User: The target is a Barstar (barnase inhibitor) domain-containing protein from Nostocales, possibly just one domain of it. How does this 78-residue minibinder sit on it?

Target: MLNQNLGDVDIPDLIALDKHGNSILVGKIRGFPFNYPHNHIGNDLWRMIENWQPSVREKVEFAMFVDLEDILIFKWNGHEFSEIINFNTNEIFNHYDSSFSNKRIFSLYLTGLTEGWIRDLAYHWKSEIPPKFKEIDEIGLLKLLEDGDTTTLSKGMLLNS

Starting binder: DELEELLELMLKDLQSFLAFRRRFRKGSKGGEYAEESEEASAEEEEEEALALFLWAYERIARAESEEDLEEILRELLP

This is the structural model for those sequences.
Amino acid sequence: MLNQNLGDVDIPDLIALDKHGNSILVGKIRGFPFNYPHNHIGNDLWRMIENWQPSVREKVEFAMFVDLEDILIFKWNGHEFSEIINFNTNEIFNHYDSSFSNKRIFSLYLTGLTEGWIRDLAYHWKSEIPPKFKEIDEIGLLKLLEDGDTTTLSKGMLLNS
Amino acid sequence: DELEELLELMLKDLQSFLAFRRRFRKGSKGGEYAEESEEASAEEEEEEALALFLWAYERIARAESEEDLEEILRELLP
Repeated sequence: MLNQNLGDVDIPDLIALDKHGNSILVGKIRGFPFNYPHNHIGNDLWRMIENWQPSVREKVEFAMFVDLEDILIFKWNGHEFSEIINFNTNEIFNHYDSSFSNKRIFSLYLTGLTEGWIRDLAYHWKSEIPPKFKEIDEIGLLKLLEDGDTTTLSKGMLLNS
Repeated sequence: DELEELLELMLKDLQSFLAFRRRFRKGSKGGEYAEESEEASAEEEEEEALALFLWAYERIARAESEEDLEEILRELLP
């Protein structure tokens, strides 16, 4: 009963919240079988939040795109999301699932792995020093994540009706 | 057949997602006094994950197997 208009609404797959509950990072995640073109990702990330209330949207300093090959992190520079980091997805998610590279991973589990990594950075549920900890600290994202939380925006609102 | 194989892989993906999310809930660290509130939040998160799975699954397979999709989803959802 899901319709394509709701399924195609470009909303974040993941939101990271700071310790005060502000949304500070939004993520778009695409696993198998998607092959998402990377050349306009910053604009696509902005479109997910451009219609949010301005007081909420202005707190979003970072955006992230994750697929099976790359984790791209963008920072708001005053007028657009500009890419500042490109990590190899395997280098991070093998830490959480050692068979990551050997199985077919869909968007749902990929979202879960991303959430798990972000929460490890925030409150260290698995690692004293999570993967890429230093790099995330250097761009100013770590201090926003510390003692924070995440939510995956629920497509389940489609099923509540 | 290829549809059944895809559905089995998507089930494994959902199961992996749910199992993995249980590991990073804050309440798993909070001890006795945080367990009740965290358990209720965990159940809501699991219901949301199942709904997200159904939405994603429908999107992937919608046009070719809507009736088969509904039957398989009833088997996948406990």

Model: The structures and binding effects here are all computed, and only experiments could confirm them. Binder helix 1 supplies most of the interface. Its Leu6, Leu9 and Met10 gather around target Phe106, while its Asp13 hydrogen-bonds to the target backbone. Binder Phe17, Phe20 and Phe24 lie along the target helix running through Leu108 and Arg119, and binder Arg21 forms a salt bridge with target Glu115. In the following loop, binder Lys26 reaches target Tyr123 and Gly148. Helix 2 makes scattered contacts.

User: Call the best design so far the incumbent, and apply each step's edits to it. In what direction, if any, does serine 16 to lysine move binding?

Model: Downward, by prediction. Binder Ser16 rests against target Tyr109, and with lysine there is no reliable model of the complex. A long, charged side chain may fit poorly beside that ring.

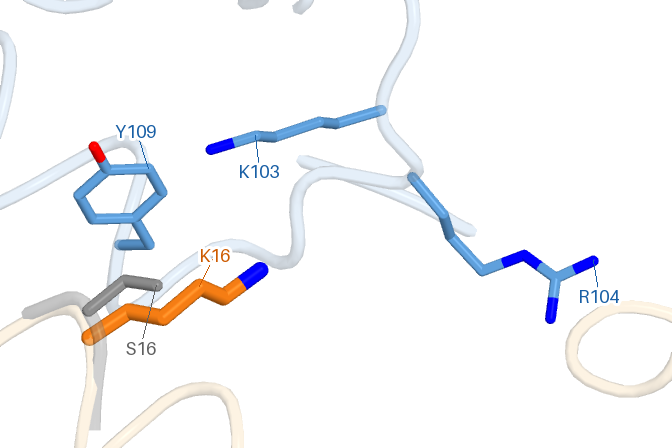
Serine 16 to lysine, with the old side chain gray, the new one orange, and target Lys103, Arg104 and Tyr109 blue. Each close-up shows one of several predicted models, with close polar atoms joined by dashes; the text counts only contacts that most of the models share.

User: How does aspartate 13 to isoleucine, with arginine 25 to asparagine, change binding?

Model: It erodes predicted binding and leaves the binder's placement uncertain. An isoleucine side chain cannot replace the hydrogen bonds from binder Asp13 to the backbone of target Phe106 and Tyr109. Binder Arg25 only grazes the target, making position 13 the likelier cause, though the edits are not separated.

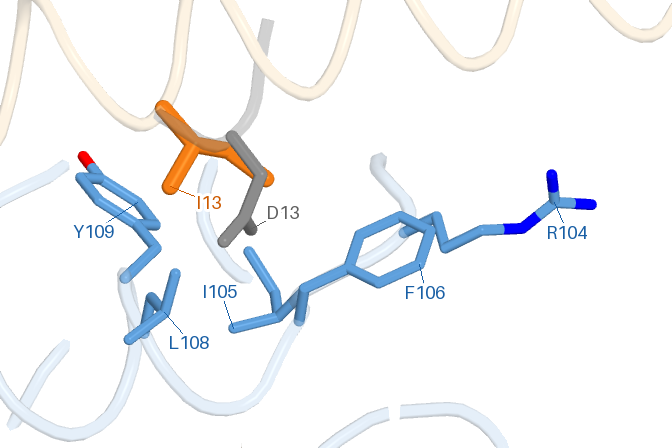
Aspartate 13 to isoleucine, beside target Arg104, Phe106 and Tyr109.

User: Do serine 16 to alanine, lysine 26 to glutamate and arginine 62 to leucine make a stronger binder?

Model: No, it is predicted to be weaker, with no dependable pose. Reversing the charge of binder Lys26 could break its hydrogen bond to the backbone of target Gly148. But binder Ser16 touches target Tyr109 and binder Arg62 brushes the target's N-terminus, so any of the edits could contribute.

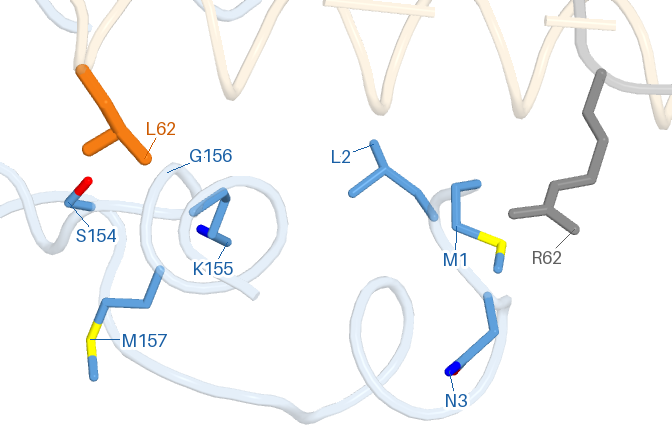
Arginine 62 to leucine, with the variant laid onto the earlier pose near target Met1, Leu2 and Lys155.

User: Rank phenylalanine 17 to tryptophan plus phenylalanine 20 to glutamine against the incumbent.

Model: The incumbent is predicted to bind more strongly, and the variant cannot be placed reliably. Binder Phe20 fills a largely nonpolar patch that includes target Tyr96, Leu113 and Trp125, which polar glutamine probably covers poorly. The tryptophan might also crowd target Leu108 and Tyr109.

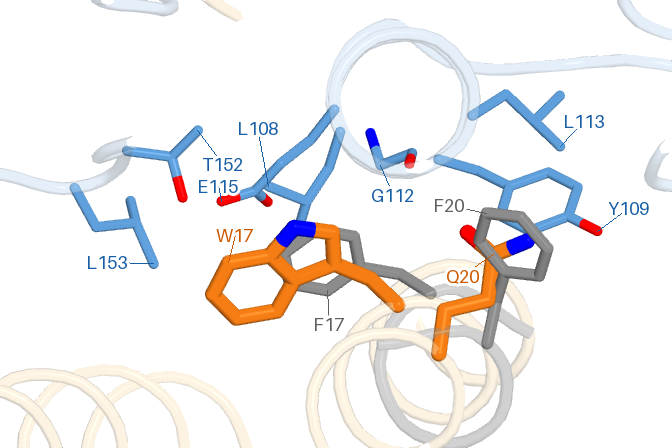
Phenylalanine 17 to tryptophan and phenylalanine 20 to glutamine, beside target Leu108, Tyr109, Gly112 and Leu113.

User: With phenylalanine 24 to glutamate and leucine 54 to valine, is binding diminished?

Model: Yes, in the prediction, and no trustworthy pose emerges. Binder Phe24 covers target Glu115, Gly116, Arg119 and Trp125. Glutamate would remove that nonpolar cover and put a like charge near target Glu115. Binder Leu54 has no consistent target contact, though valine there could affect helix 2 itself.

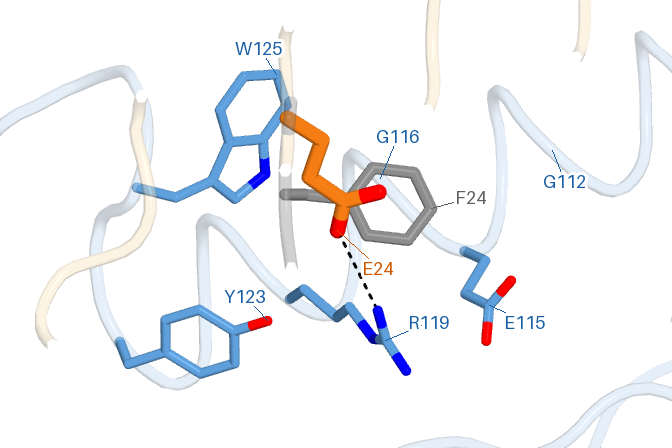
Phenylalanine 24 to glutamate, among target Glu115, Gly116, Arg119 and Trp125.

User: Is the combination of leucine 14 to phenylalanine, phenylalanine 17 to tyrosine and tryptophan 55 to glutamine worth pursuing?

Model: Not for binding, which is predicted to be about the same, so the incumbent stays. The new rings keep their predecessors' contacts around target Leu108, while binder position 55 lets go of target Gly7. The pose shifts, bringing binder Leu77 onto target Pro33. Binder Glu38 gains a salt bridge to target Arg119 but also nears the target's like-charged Asp149. Gains and losses may cancel.

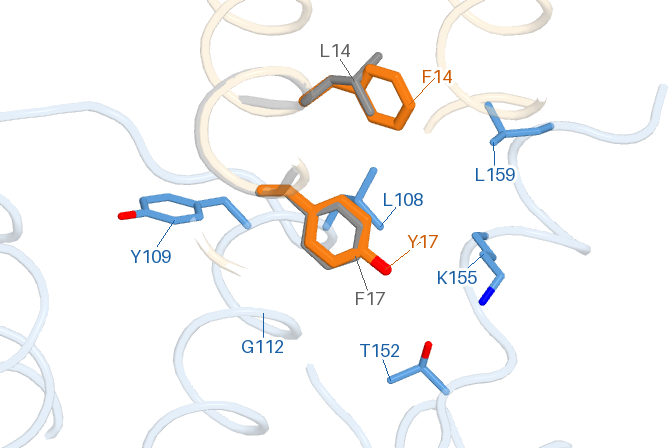
Leucine 14 to phenylalanine and phenylalanine 17 to tyrosine, near target Leu108, Tyr109 and Gly112.

User: Which way, if any, do serine 16 to tryptophan and arginine 25 to methionine move binding?

Model: Downward, as computed, with no clear bound arrangement. Tryptophan may be too bulky for the spot binder Ser16 occupies against target Tyr109, which would fit the lysine result. The loop edit could also contribute.

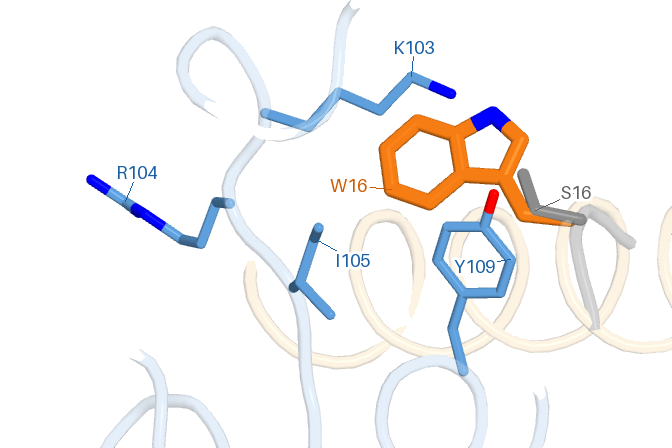
Serine 16 to tryptophan, near target Lys103, Arg104, Ile105 and Tyr109.

User: Briefly, what does aspartate 13 to tryptophan do to binding?

Model: It erodes modelled binding, and the pose becomes doubtful. A large indole probably cannot tuck against the backbone of target Phe106 and Tyr109 and hydrogen-bond as aspartate does.

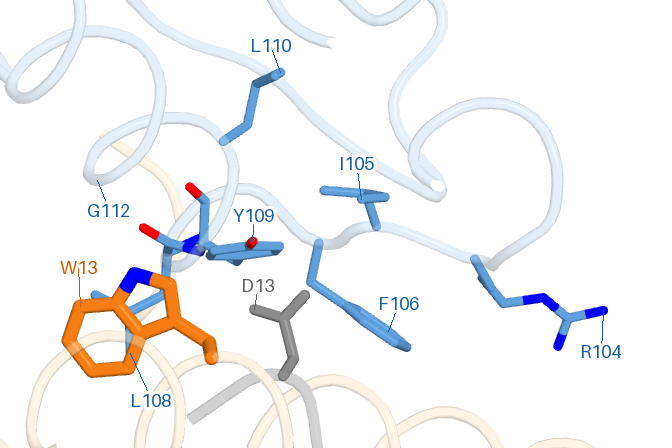
Aspartate 13 to tryptophan, with the variant laid onto the earlier pose beside target Ile105, Phe106 and Tyr109.

User: Is the arginine 62 to tyrosine variant stronger than the incumbent?

Model: No, it is expected to be weaker, so the starting design remains the incumbent. Binder Arg62, on helix 2, only skims target Met1, Leu2 and Gln4, and the variant has no reliable pose. The contacts do not explain this loss.

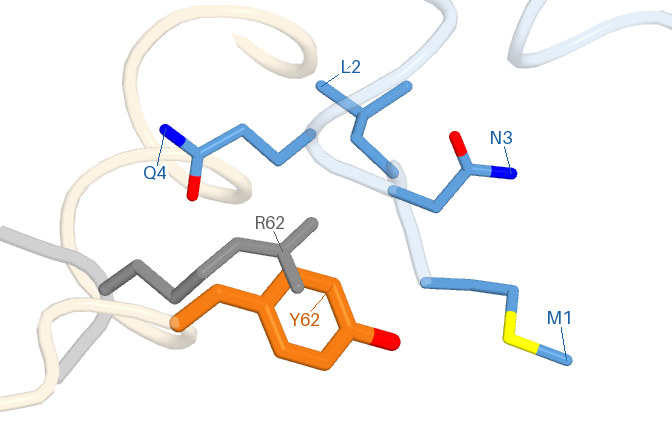
Arginine 62 to tyrosine, with the variant laid onto the earlier pose near target Met1, Leu2 and Gln4.

User: Which binds more strongly, the aspartate 13 to glutamine variant or the incumbent?

Model: The variant appears stronger in the prediction and becomes the incumbent. Binder Gln13 keeps the hydrogen bond to the backbone of target Phe106, trades the one at target Tyr109 for one at Arg104, and adds packing against target Ile105. The longer amide can both donate and accept hydrogen bonds, which may suit this loop. As the pose shifts, binder Leu14 leaves target Leu108 and binder Phe20 leaves target Tyr109.

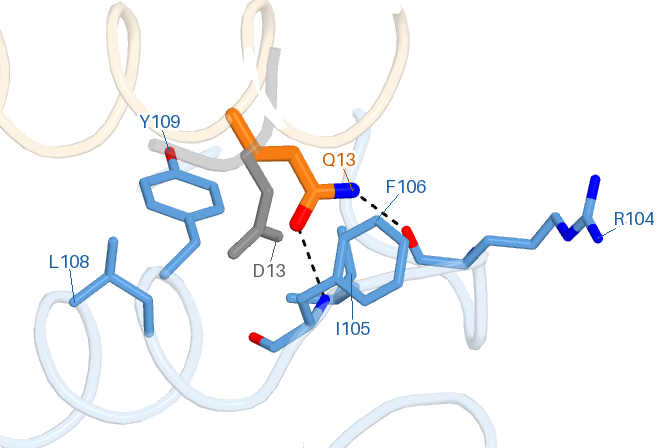
Aspartate 13 to glutamine, beside target Arg104, Ile105, Phe106 and Tyr109.

User: Does phenylalanine 17 to leucine diminish binding?

Model: No, predicted binding is enhanced, and the edit carries forward. Binder Leu17 still meets target Leu108 and Tyr109 but no longer reaches Gly112, and the pose shifts. No new contact explains the gain, though a smaller hydrophobic side chain may let the helices settle together better.

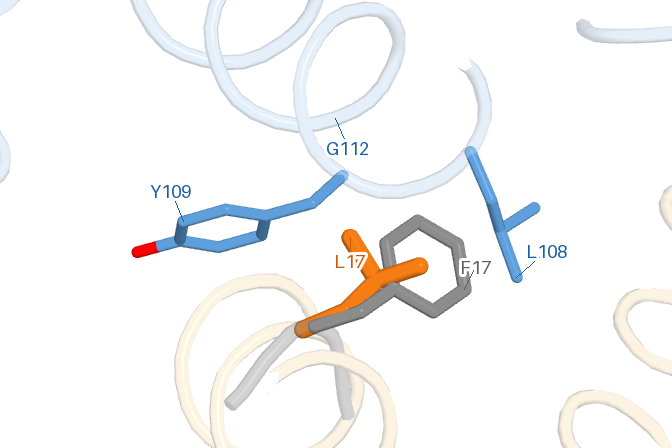
Phenylalanine 17 to leucine, with target Leu108, Tyr109 and Gly112.

User: Is a variant with phenylalanine 24 to isoleucine, alanine 56 to glutamate and arginine 59 to glutamate worth pursuing?

Model: Yes, it is predicted to bind better, and all three edits are kept. Binder Ile24 retains the ring's contacts and adds a backbone hydrogen bond to target Arg119. Where binder Ala56 hardly reaches the target, Glu56 lies against target Phe106 and Ser107 and hydrogen-bonds to the backbone of Ser107 and Leu108. These begin a target helix, where free backbone NH groups typically welcome a carboxylate. In the shifted pose, binder Glu59 and Ile60 settle onto target Phe34, with Ile60 also meeting target Pro33. No single edit can take the credit.

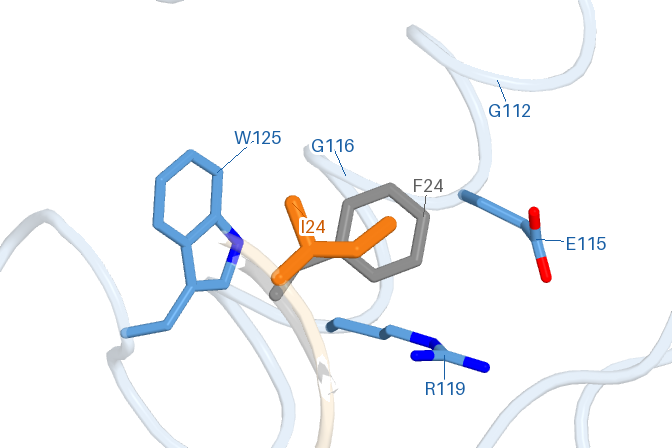
Phenylalanine 24 to isoleucine, among target Glu115, Gly116, Arg119 and Trp125.

User: In what direction, if any, do glutamine 13 to aspartate, tryptophan 55 to arginine and isoleucine 60 to leucine move binding?

Model: Predicted binding stays about level, so the incumbent stands. Binder position 13 loses target Arg104 and Ile105, and binder Arg55 gives up tryptophan's packing near the target's chain ends. Binder Leu60 keeps isoleucine's contacts. New packing elsewhere, such as binder Phe53 against target Leu108, may offset the losses.

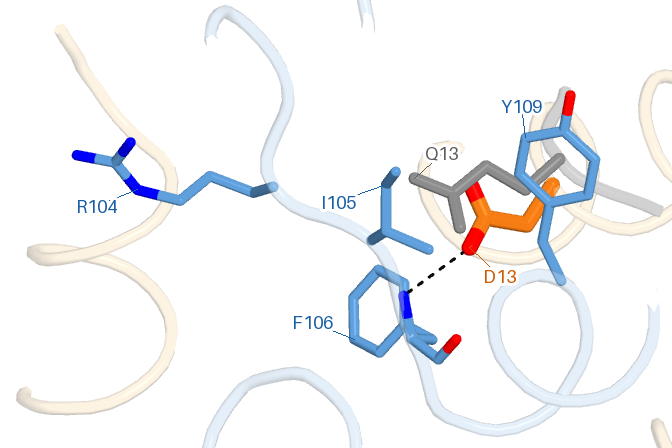
Glutamine 13 to aspartate, beside target Arg104, Ile105, Phe106 and Tyr109.

User: How do lysine 26 to tryptophan and glutamate 56 to isoleucine change binding?

Model: They erode predicted binding severely, and neither is kept. Neither new residue holds a steady contact. Hydrogen bonds vanish from binder position 26 to target Tyr123, Asp147 and Gly148, and from position 56 to target Ser107 and Leu108. The pose shifts, and binder Ile60 leaves target Pro33 and Phe34. Losing both polar anchors plausibly explains the large drop, though their shares are unknown.

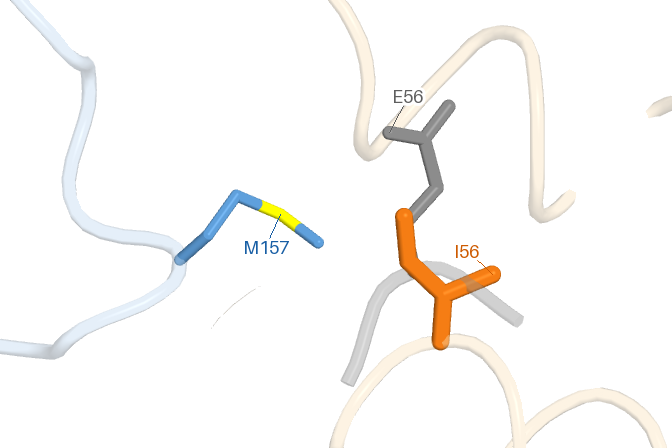
Glutamate 56 to isoleucine, with the old binder laid onto the new pose near target Met157.

User: Do methionine 10 to isoleucine, arginine 25 to threonine and isoleucine 60 to tyrosine give a stronger binder?

Model: No, a weaker one by prediction, so the incumbent stays. Binder positions 10 and 25 keep similar contacts, but Tyr60 only brushes target Pro33, whereas isoleucine nestles among target Pro33, Phe34 and Phe106. In the shifted pose, binder Arg21 loses its bonds to target Glu115 and Thr152, and binder Glu56 trades its bond to target Leu108 for another to Ser107. Tyrosine may be too large, though this step does not isolate it.

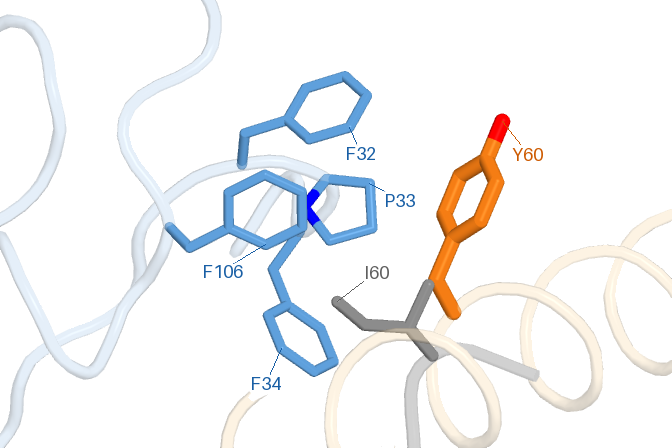
Isoleucine 60 to tyrosine, near target Phe32, Pro33, Phe34 and Phe106.

User: Rank leucine 6 to isoleucine plus leucine 52 to alanine against the incumbent.

Model: The variant is computed to be stronger and becomes the incumbent. Binder Ile6 still meets target Phe106, and binder Ala52 keeps target Leu108 while releasing Lys155. The pose shifts, and binder Arg21 loses its hydrogen bond to target Thr152. These contacts do not explain the gain, though alanine's small size and preference for helices might help.

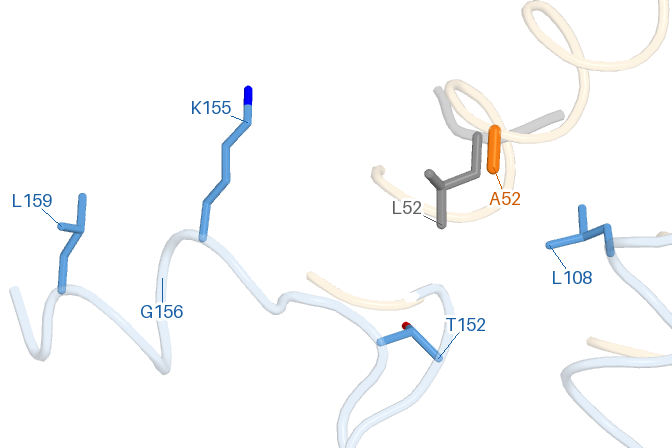
Leucine 52 to alanine, near target Leu108, Thr152 and Lys155.

User: With glutamate 48 to glutamine, is binding diminished?

Model: No, predicted binding is about the same, and the incumbent stays. Binder Glu48 has no lasting target contact, whereas Gln48 hydrogen-bonds to target Thr152 and touches Met157. Added contacts evidently need not improve a prediction.

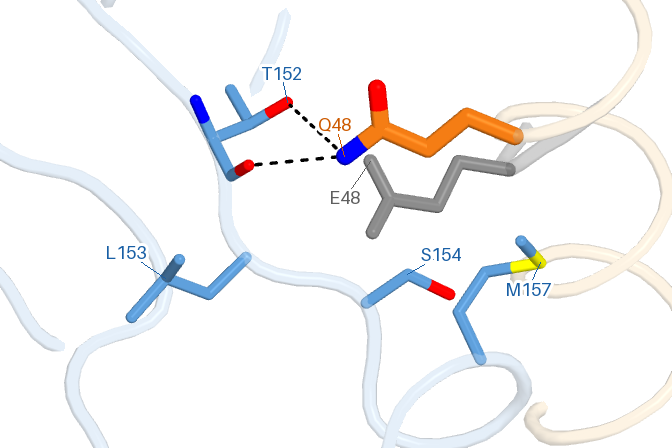
Glutamate 48 to glutamine, near target Thr152, Leu153, Ser154 and Met157.

User: Is glutamate 48 to aspartate worth pursuing?

Model: Not for binding, which is modelled as essentially unchanged, so the edit is not kept. Binder Asp48 retains the charge and merely grazes target Ser154, consistent with a peripheral position.

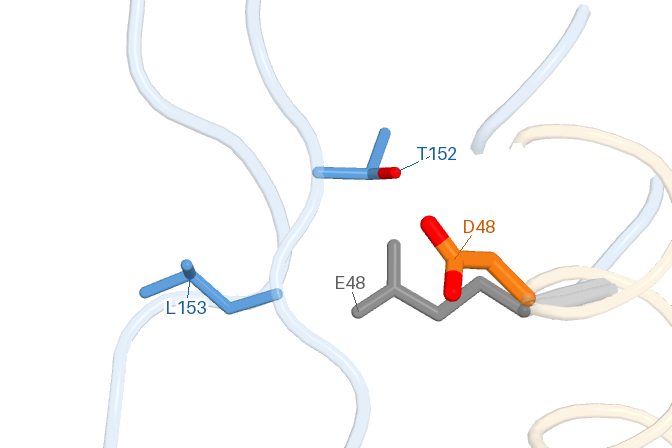
Glutamate 48 to aspartate, near target Thr152 and Leu153.

User: Which design is best overall, and what does this target want from a binder?

Model: The best carries Ile6, Gln13, Leu17, Ile24, Ala52, Glu56 and Glu59. It is predicted to bind far better than the start, with a confidently modelled interface.

Final binder: DELEEILELMLKQLQSLLAFRRRIRKGSKGGEYAEESEEASAEEEEEEALAAFLWEYEEIARAESEEDLEEILRELLP

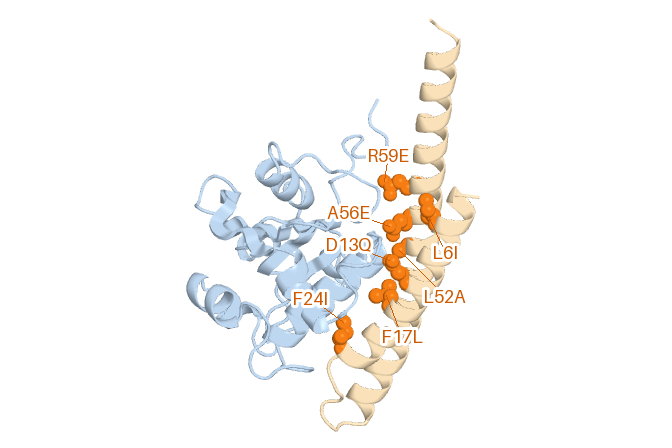
The whole final complex, with the target pale blue, the binder pale orange, and side chains that differ from the start as orange spheres.

The predictions favor a hydrophobic stripe on binder helix 1: positions 6, 9 and 10 around target Phe106, leucine over phenylalanine at 17 against target Leu108 and Tyr109, and Phe20 and Ile24 over target Gly116 and Trp125. On helix 2, the favored design has a small Ala52 by target Leu108, an aliphatic Ile60 against target Pro33 and Phe34, and Glu59 in a salt bridge with target Arg30.

They also favor polar side chains that reach the target's backbone: binder Gln13 to target Arg104 and Phe106, binder Lys26 to target Asp147 and Gly148, and binder Glu56 to target Ser107 and Leu108. Only Gln13 and Leu17 show their benefit as single edits, so the rest is inferred from contacts and combinations.

The predictions disfavor large side chains at binder position 16, hydrophobic ones at 13 and, for unclear reasons, tyrosine at 62. Combined edits also caution against polar residues at 20 or 24, tyrosine at 60, and exchanging the hydrogen bonds at 26 and 56 for hydrophobic bulk.